Engineer: The target is 4a-hydroxytetrahydrobiopterin dehydratase from Marinifilum: MNILLEQGWSEIDSKLIKNYVLSDFTHAIKFINLIAEDAEKVDHHPDIKLYKYKNVRVTLTTHSKRRITEKDISLAKQIDKIFDSIN

The starting nanobody, numbered sequentially along its chain, is: DVQLVESGGGLVQAGGSLRLSCAASGFDIKDHGMYWGRQAPGKGREWVSGILSDPSYKAYASSVKGRFTISRDNAKNTLYLQMNNLKPEDTALYYCVKETRTDEDPNDWDDIEYYWGQGTQVTVSS

The two are predicted to dock like this:
């Protein structure tokens, strides 16, 4: 199942990247906080950038391996579920 | 200097096969998702297939699934598309595609854009 490519994730320079557009600043912050909860549970932390007040870019890679691993893929899928739940 | 050079197109009868190649330079494909797109005469560009750096993650447009196979050879920095059981509706200019970031401009870095090669023509006759 190739769900990552169909969900709009991109692989650039060994990083999975996706841009999300939330409805407003408050929803963008809520999205980030929910991502943080899951990231702490699995001890795997994306880079997260909030910009243009409602846009969130998520970047995933496994720094110790300098590549994408199953940890990145699994968290990417979970982040998509979070987005669907609040948008 | 990023370049994507497609080859392997041609004229083929319906039911035939072709193998397209895309020679990449200016970056290592091993670190990127890579894609094939196409544009039929008088139509817009259409996504055909994609593959991540881990080749177990592949995707295909429904119109080509089961007939086309995407693959990559990272050592040769080359992307492939094996096209079997070709149909007249597969007639198009086929492009190798890479995603790129707009963050080379610090004022407009928030988008992911596509770099398209010049394409190779595939023509399928009835």
């Amino acid at each position: 199942m190739n769900i990552l490519l169909e969900q709009g994730w991109s692989e650039i320079d060994s990083k999975l990247i996706k841009n999300y557009v939330l409805s407003d600043f408050t929803h963008a912050i809520k999205f980030i906080n929910l991502i943080a909860e899951d990231a702490e549970k699995v001890d795997h932390h994306p880079d997260i950038k909030l910009y243009k007040y409602k846009n969130v870019r998520v970047t995933l890679t496994t720094h110790s391996k300098r590549r994408i691993t199953e940890k990145d893929i699994s968290l990417a899928k979970q982040i998509d579920k979070i987005f669907d739940s609040i948008n | 200097d990023v370049q994507l050079v497609e080859s392997g197109g041609g004229l083929v009868q319906a039911g035939g096969s072709l193998r397209l190649s895309c020679a990449a330079s200016g970056f290592d494909i091993k670190d990127h998702g890579m894609y094939w797109g196409r544009q039929a005469p008088g139509k817009g560009r259409e996504w055909v297939s994609g593959i991540l750096s881990d080749p177990s993650y592949k995707a295909y447009a429904s119109s080509v699934k089961g007939r086309f196979t995407i693959s990559r050879d990272n050592a040769k920095n080359t992307l492939y598309l094996q096209m079997n059981n070709l149909k007249p509706e597969d007639t198009a200019l086929y492009y190798c595609v890479k995603e790129t970031r707009t963050d080379e401009d610090p004022n407009d870095w928030d988008d992911i854009e596509y770099y398209w090669g010049q394409g190779t023509q595939v023509t399928v006759s009835s």

Analyst: Every structure and effect on binding described here is computed rather than measured.

Engineer: What does R101K/W109Y do in the binder's CDR3?

Analyst: It is predicted to be harmless but no help, so the parent stays. K101 eases the like-charge encounter with target R57 but only grazes target I12, where arginine packed. Y109 makes backbone hydrogen bonds with target Y51 and R57 but lacks tryptophan's packing against them. Gains and losses may cancel.

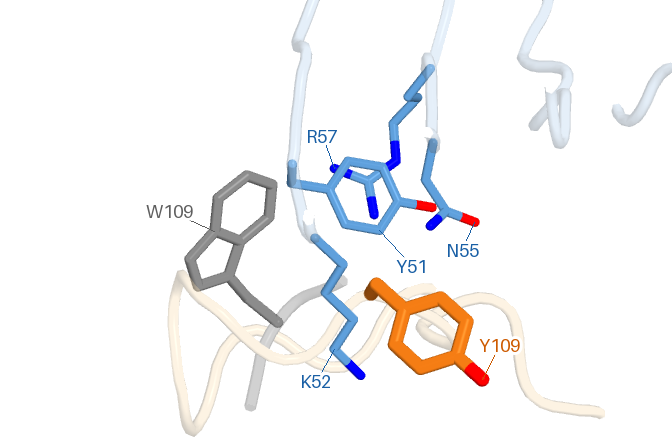
W109Y is overlaid near target Y51 and R57, with the old side chain gray, the new one orange and target residues blue. Only one of the repeated predictions is pictured each time, with dashes for its possible hydrogen bonds; the text follows the consensus of the predictions, so the two can differ.

Engineer: And D31S/E99A, in CDR1 and CDR3?

Analyst: Predicted binding is stronger, and this mutant becomes the parent. S31 loses a side-chain hydrogen bond to target S14 but keeps the backbone pairing with target D13 and S14. A99 still rests against target I12, while binder Y114 replaces E99 in bonding to target S10. Removing negative charge near target E11 and D13 may help, though neither substitution can be credited alone.

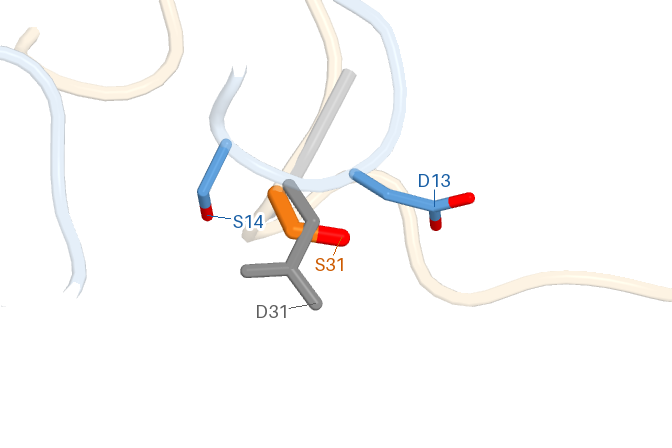
D31S is shown beside target D13 and S14.

Engineer: What about L52K in CDR2?

Analyst: It is computed to be very unfavorable. Leucine lies against target L4 and L16, whereas the mutant cannot be placed reliably. This greasy patch probably resists burying a charge.

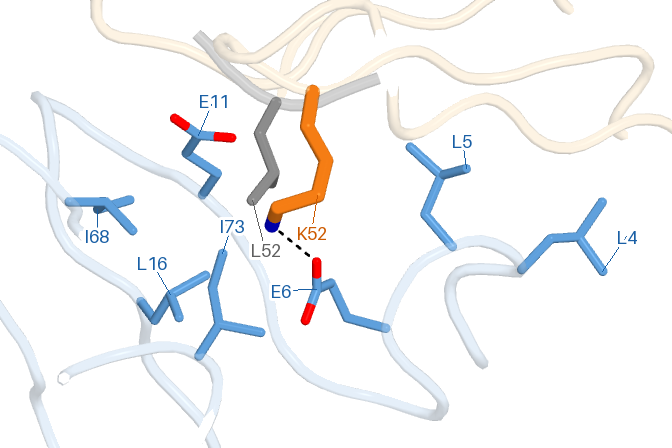
L52K is shown with target L4, L5 and L16.

Engineer: How does Y57W/W109R fare, across CDR2 and CDR3?

Analyst: Predicted binding is weaker. W57 keeps touching target I73 and spreads over I68, T69 and E70, but gives up tyrosine's hydrogen bond to E70. W109 brushed target K49 and R57; R109 finds no lasting partner, perhaps repelled by their positive charges. Either substitution could be responsible.

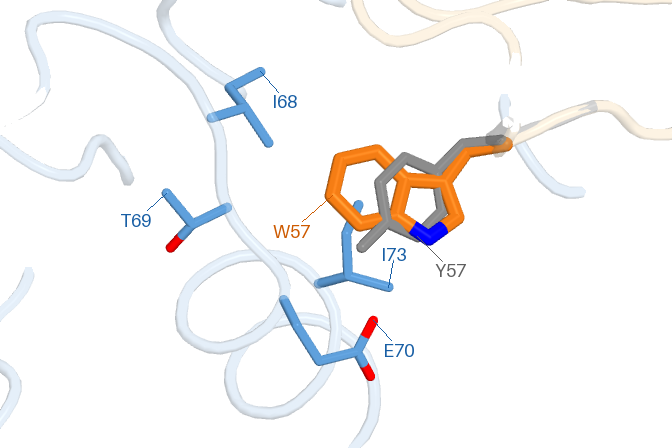
Y57W is shown with target I68, T69, E70 and I73.

Engineer: And the CDR3 pair D108W/W109Q?

Analyst: That is predicted to be very harmful, leaving no dependable binding mode. In the parent, both residues only skim target K49, with W109 also near target R57. Such light contacts do not explain so large a loss.

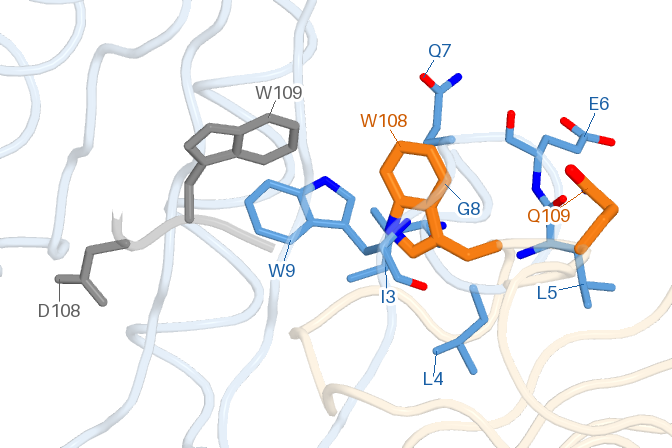
D108W/W109Q is laid onto the parent's pose, with target residues I3 through W9.

Engineer: What happens with S31G in CDR1?

Analyst: Predicted binding is essentially unchanged, and the parent keeps serine. Glycine loses the packing against target D13 but preserves the backbone bonds to target D13 and S14, suggesting that the main chain matters most here.

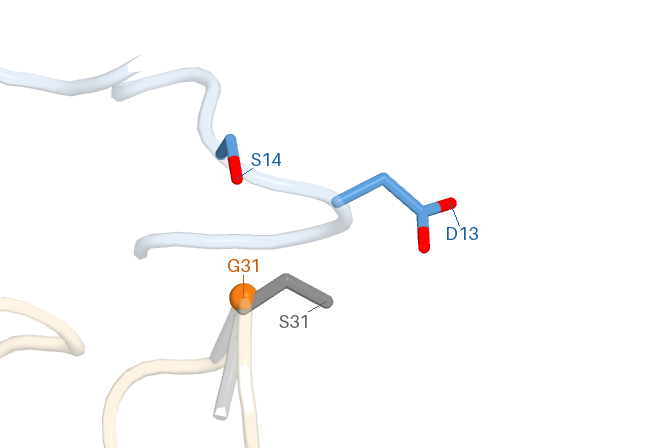
S31G is shown beside target D13 and S14.

Engineer: What about D110I/Y114L in CDR3?

Analyst: The pair is computed to be unfavorable. Isoleucine cannot keep aspartate's salt bridge to target R57, and L114 trades a hydrogen bond with target S10 for contact with target L5. The binder also shifts, taking its A59 off target L4 and L5. The new nonpolar contacts apparently fail to compensate.

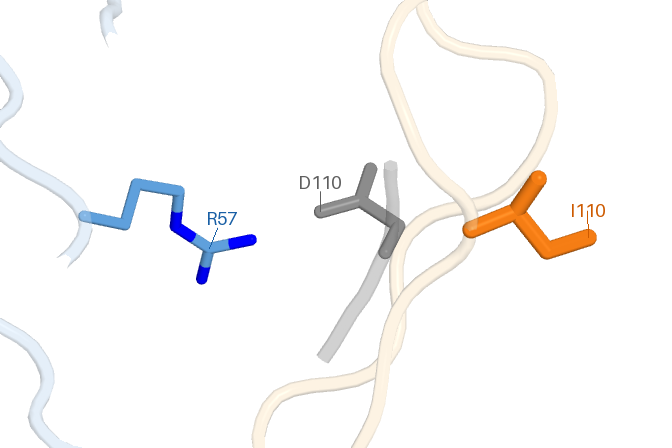
D110I is shown with target R57.

Engineer: And D110P alone?

Analyst: Predicted binding is much weaker, with no trustworthy placement of the binder. Proline removes the charge that pairs with target R57, and its ring may also distort the loop.

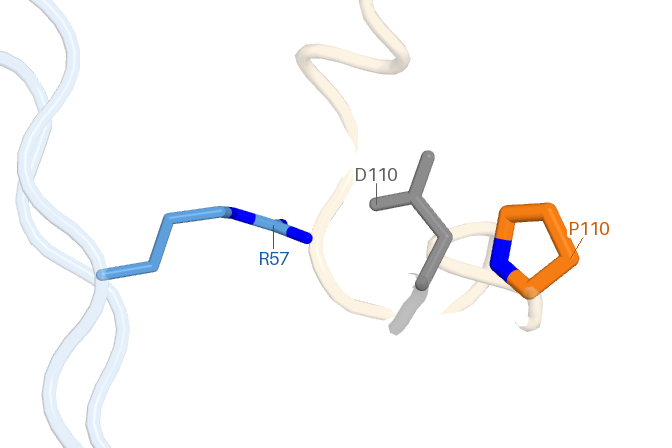
D110P is shown with target R57.

Engineer: How about Y35D/I112L, in CDR1 and CDR3?

Analyst: It is predicted to be harmful. D35 loses tyrosine's contact with target L4, while L112 keeps target I12 but lets go of I17. Hydrogen bonds from binder G33 and Y114 to target E11 and S10 also disappear. A charge beside leucine and altered branching at 112 are both plausible causes.

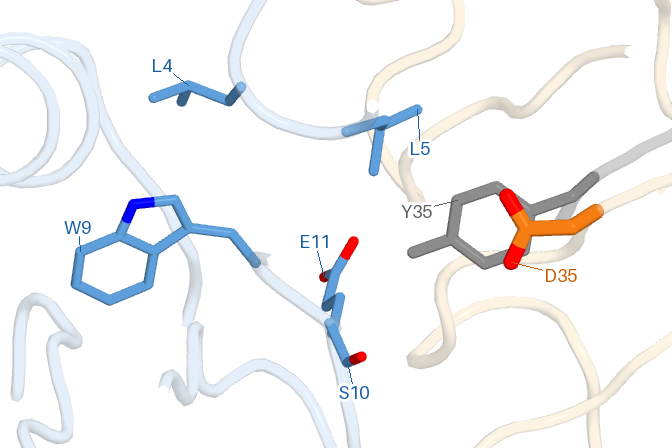
Y35D is shown near target L4, L5 and W9.

Engineer: What does Y35L do?

Analyst: It is predicted to be helpful and joins the parent. Tyrosine packed against target L4, whereas leucine only grazes target L5, but binder L52 now reaches target I73. A smaller, uncharged side chain may let its neighbors settle better.

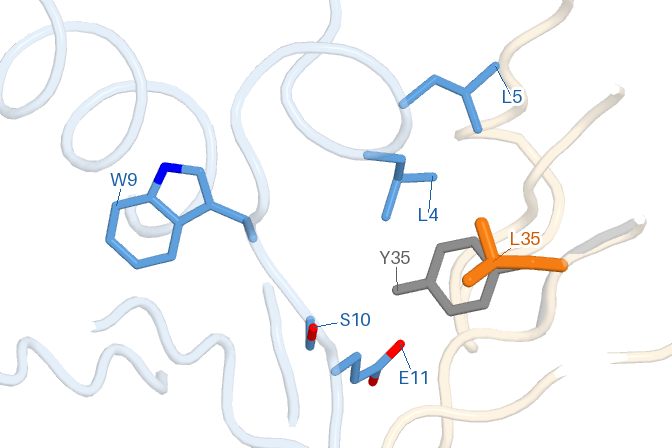
Y35L is shown near target L4, L5 and W9.

Engineer: And L52F/I112L?

Analyst: This mutant is computed to be very unfavorable. F52 keeps target L4 and adds L5, E11 and L16, but loses I73, and binder framework residue W47 leaves target L5. L112 again misses target I17. The ring may be too bulky despite its added contacts, though its effect is not isolated.

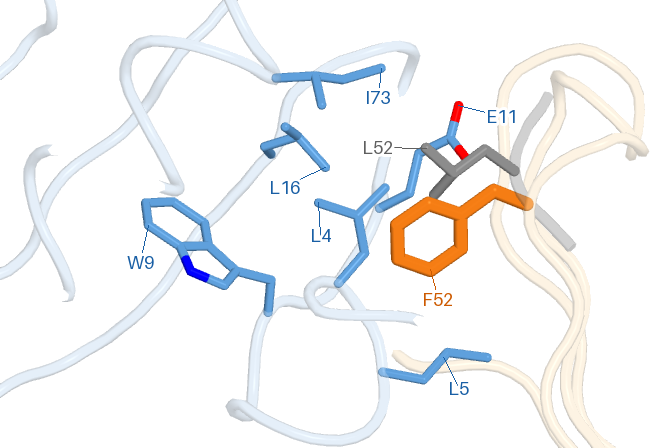
L52F is shown among target L4, L5, E11, L16 and I73.

Engineer: What about W109Y by itself?

Analyst: Predicted binding is weaker. In this parent, tryptophan lies against target Y51 and K52; tyrosine keeps Y51 but exchanges K52 for K49. The larger ring may cover this surface better. Since tyrosine was tolerated alongside R101K in the starting design, that preference seems to depend on context.

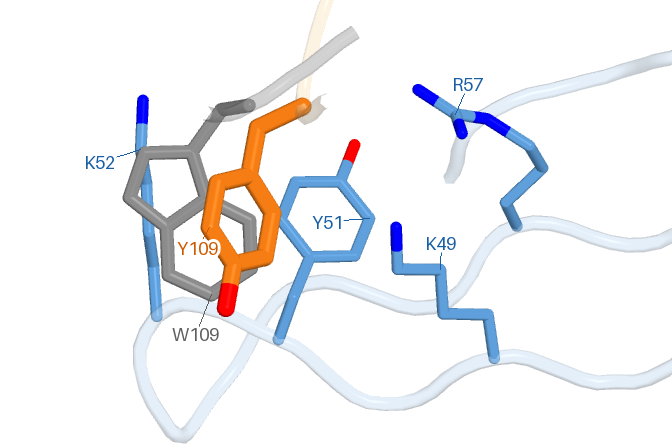
W109Y is shown with target K49, Y51 and K52.

Engineer: How does G33R/L52M fare, across CDR1 and CDR2?

Analyst: It is predicted to be very harmful, and no convincing complex emerges. In the parent, G33 pairs its backbone with target E11, and L52 touches target L4 and I73. Arginine may obstruct that close approach to the target's strand, but methionine could contribute too.

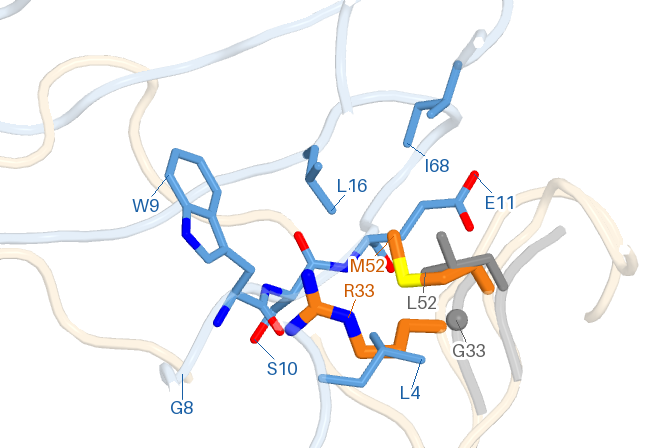
G33R/L52M is laid onto the parent's pose near target L4, E11 and L16.

Engineer: And D110G?

Analyst: It is computed to be unfavorable. The salt bridge to target R57 gives way to a glancing contact. Together with the isoleucine and proline mutants, this suggests that the negative charge is useful here.

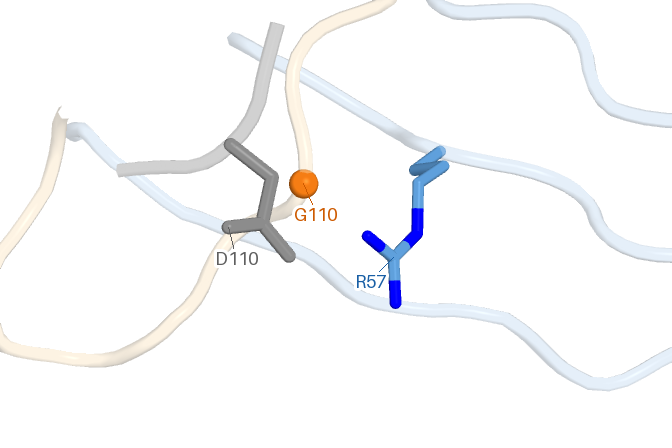
D110G is shown with target R57.

Engineer: What about S53G/A59K in CDR2?

Analyst: Predicted binding is far weaker, and the binder's position becomes uncertain. Glycine removes the hydroxyl that bonds to target E11, while lysine puts a long, charged chain where alanine nestles against target N2, L4 and L5. Either could upset the fit.

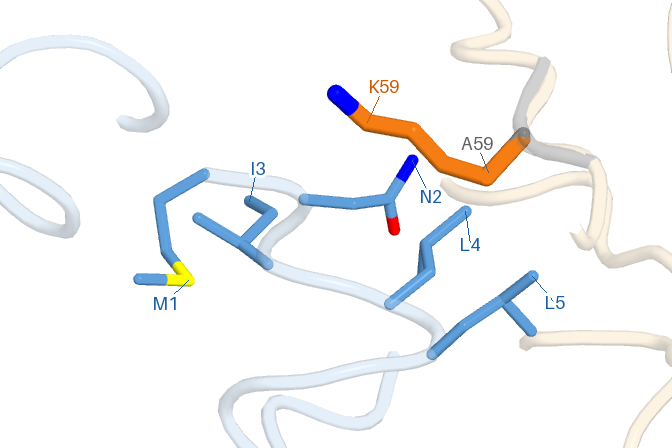
A59K is laid onto the parent's pose near target N2, L4 and L5.

Engineer: What does I112A do?

Analyst: It is predicted to be very harmful. Isoleucine covers target I12 and I17, whereas alanine merely brushes target N19. It is probably too short to bury these hydrophobic strand residues.

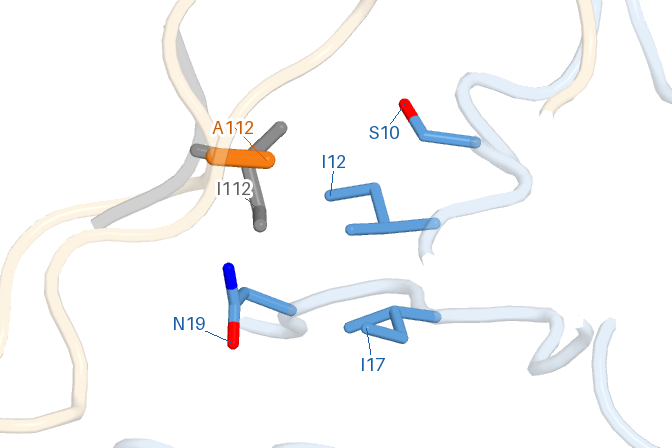
I112A is shown with target I12, I17 and N19.

Engineer: And G33A/D111R, in CDR1 and CDR3?

Analyst: The pair is computed to be very unfavorable. A33 retains the backbone pairing with target E11, but a further hydrogen bond to it is replaced by packing. R111 grazes target N19, as aspartate did, and also approaches the positive target R57. Binder W109 loses its packing against target Y51 and K52, which binder D110 now contacts. Crowding at 33 or the rearranged CDR3 contacts could be to blame.

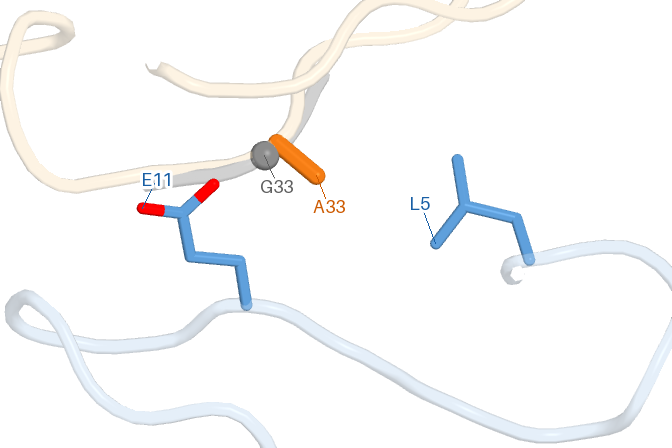
G33A is shown with target L5 and E11.

Engineer: Which design comes out best overall?

Analyst: D31S/Y35L/E99A, whose predicted binding is much stronger than the starting design's, with moderate confidence in the modelled interface. Its sequence is: DVQLVESGGGLVQAGGSLRLSCAASGFDIKSHGMLWGRQAPGKGREWVSGILSDPSYKAYASSVKGRFTISRDNAKNTLYLQMNNLKPEDTALYYCVKATRTDEDPNDWDDIEYYWGQGTQVTVSS

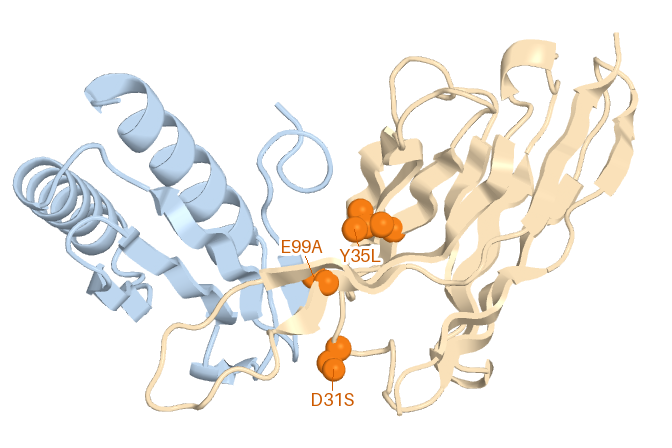
The whole complex shows the target in pale blue, the binder in pale orange and the side chains changed from the start as orange spheres.

Engineer: What does this target want from a binder?

Analyst: The predictions favor backbone pairing from binder positions 31 and 33 to target E11, D13 and S14, with serine or glycine at 31 and glycine at 33. Around that, they favor closely fitting nonpolar side chains: I112 on target I12 and I17, L52 on target L4 and I73, and leucine over tyrosine at 35. They also favor aspartate at 110, facing target R57, and tryptophan at 109, beside target Y51 and K52. Support for alanine at 59 and 99, the S53 hydroxyl and Y57 comes only from paired substitutions, as does that for G33.

The predictions argue against lysine at 52, shortening 112 and removing the charge at 110. Less certainly, they disfavor added bulk at 33, 52 or 59 and a negative charge at 35.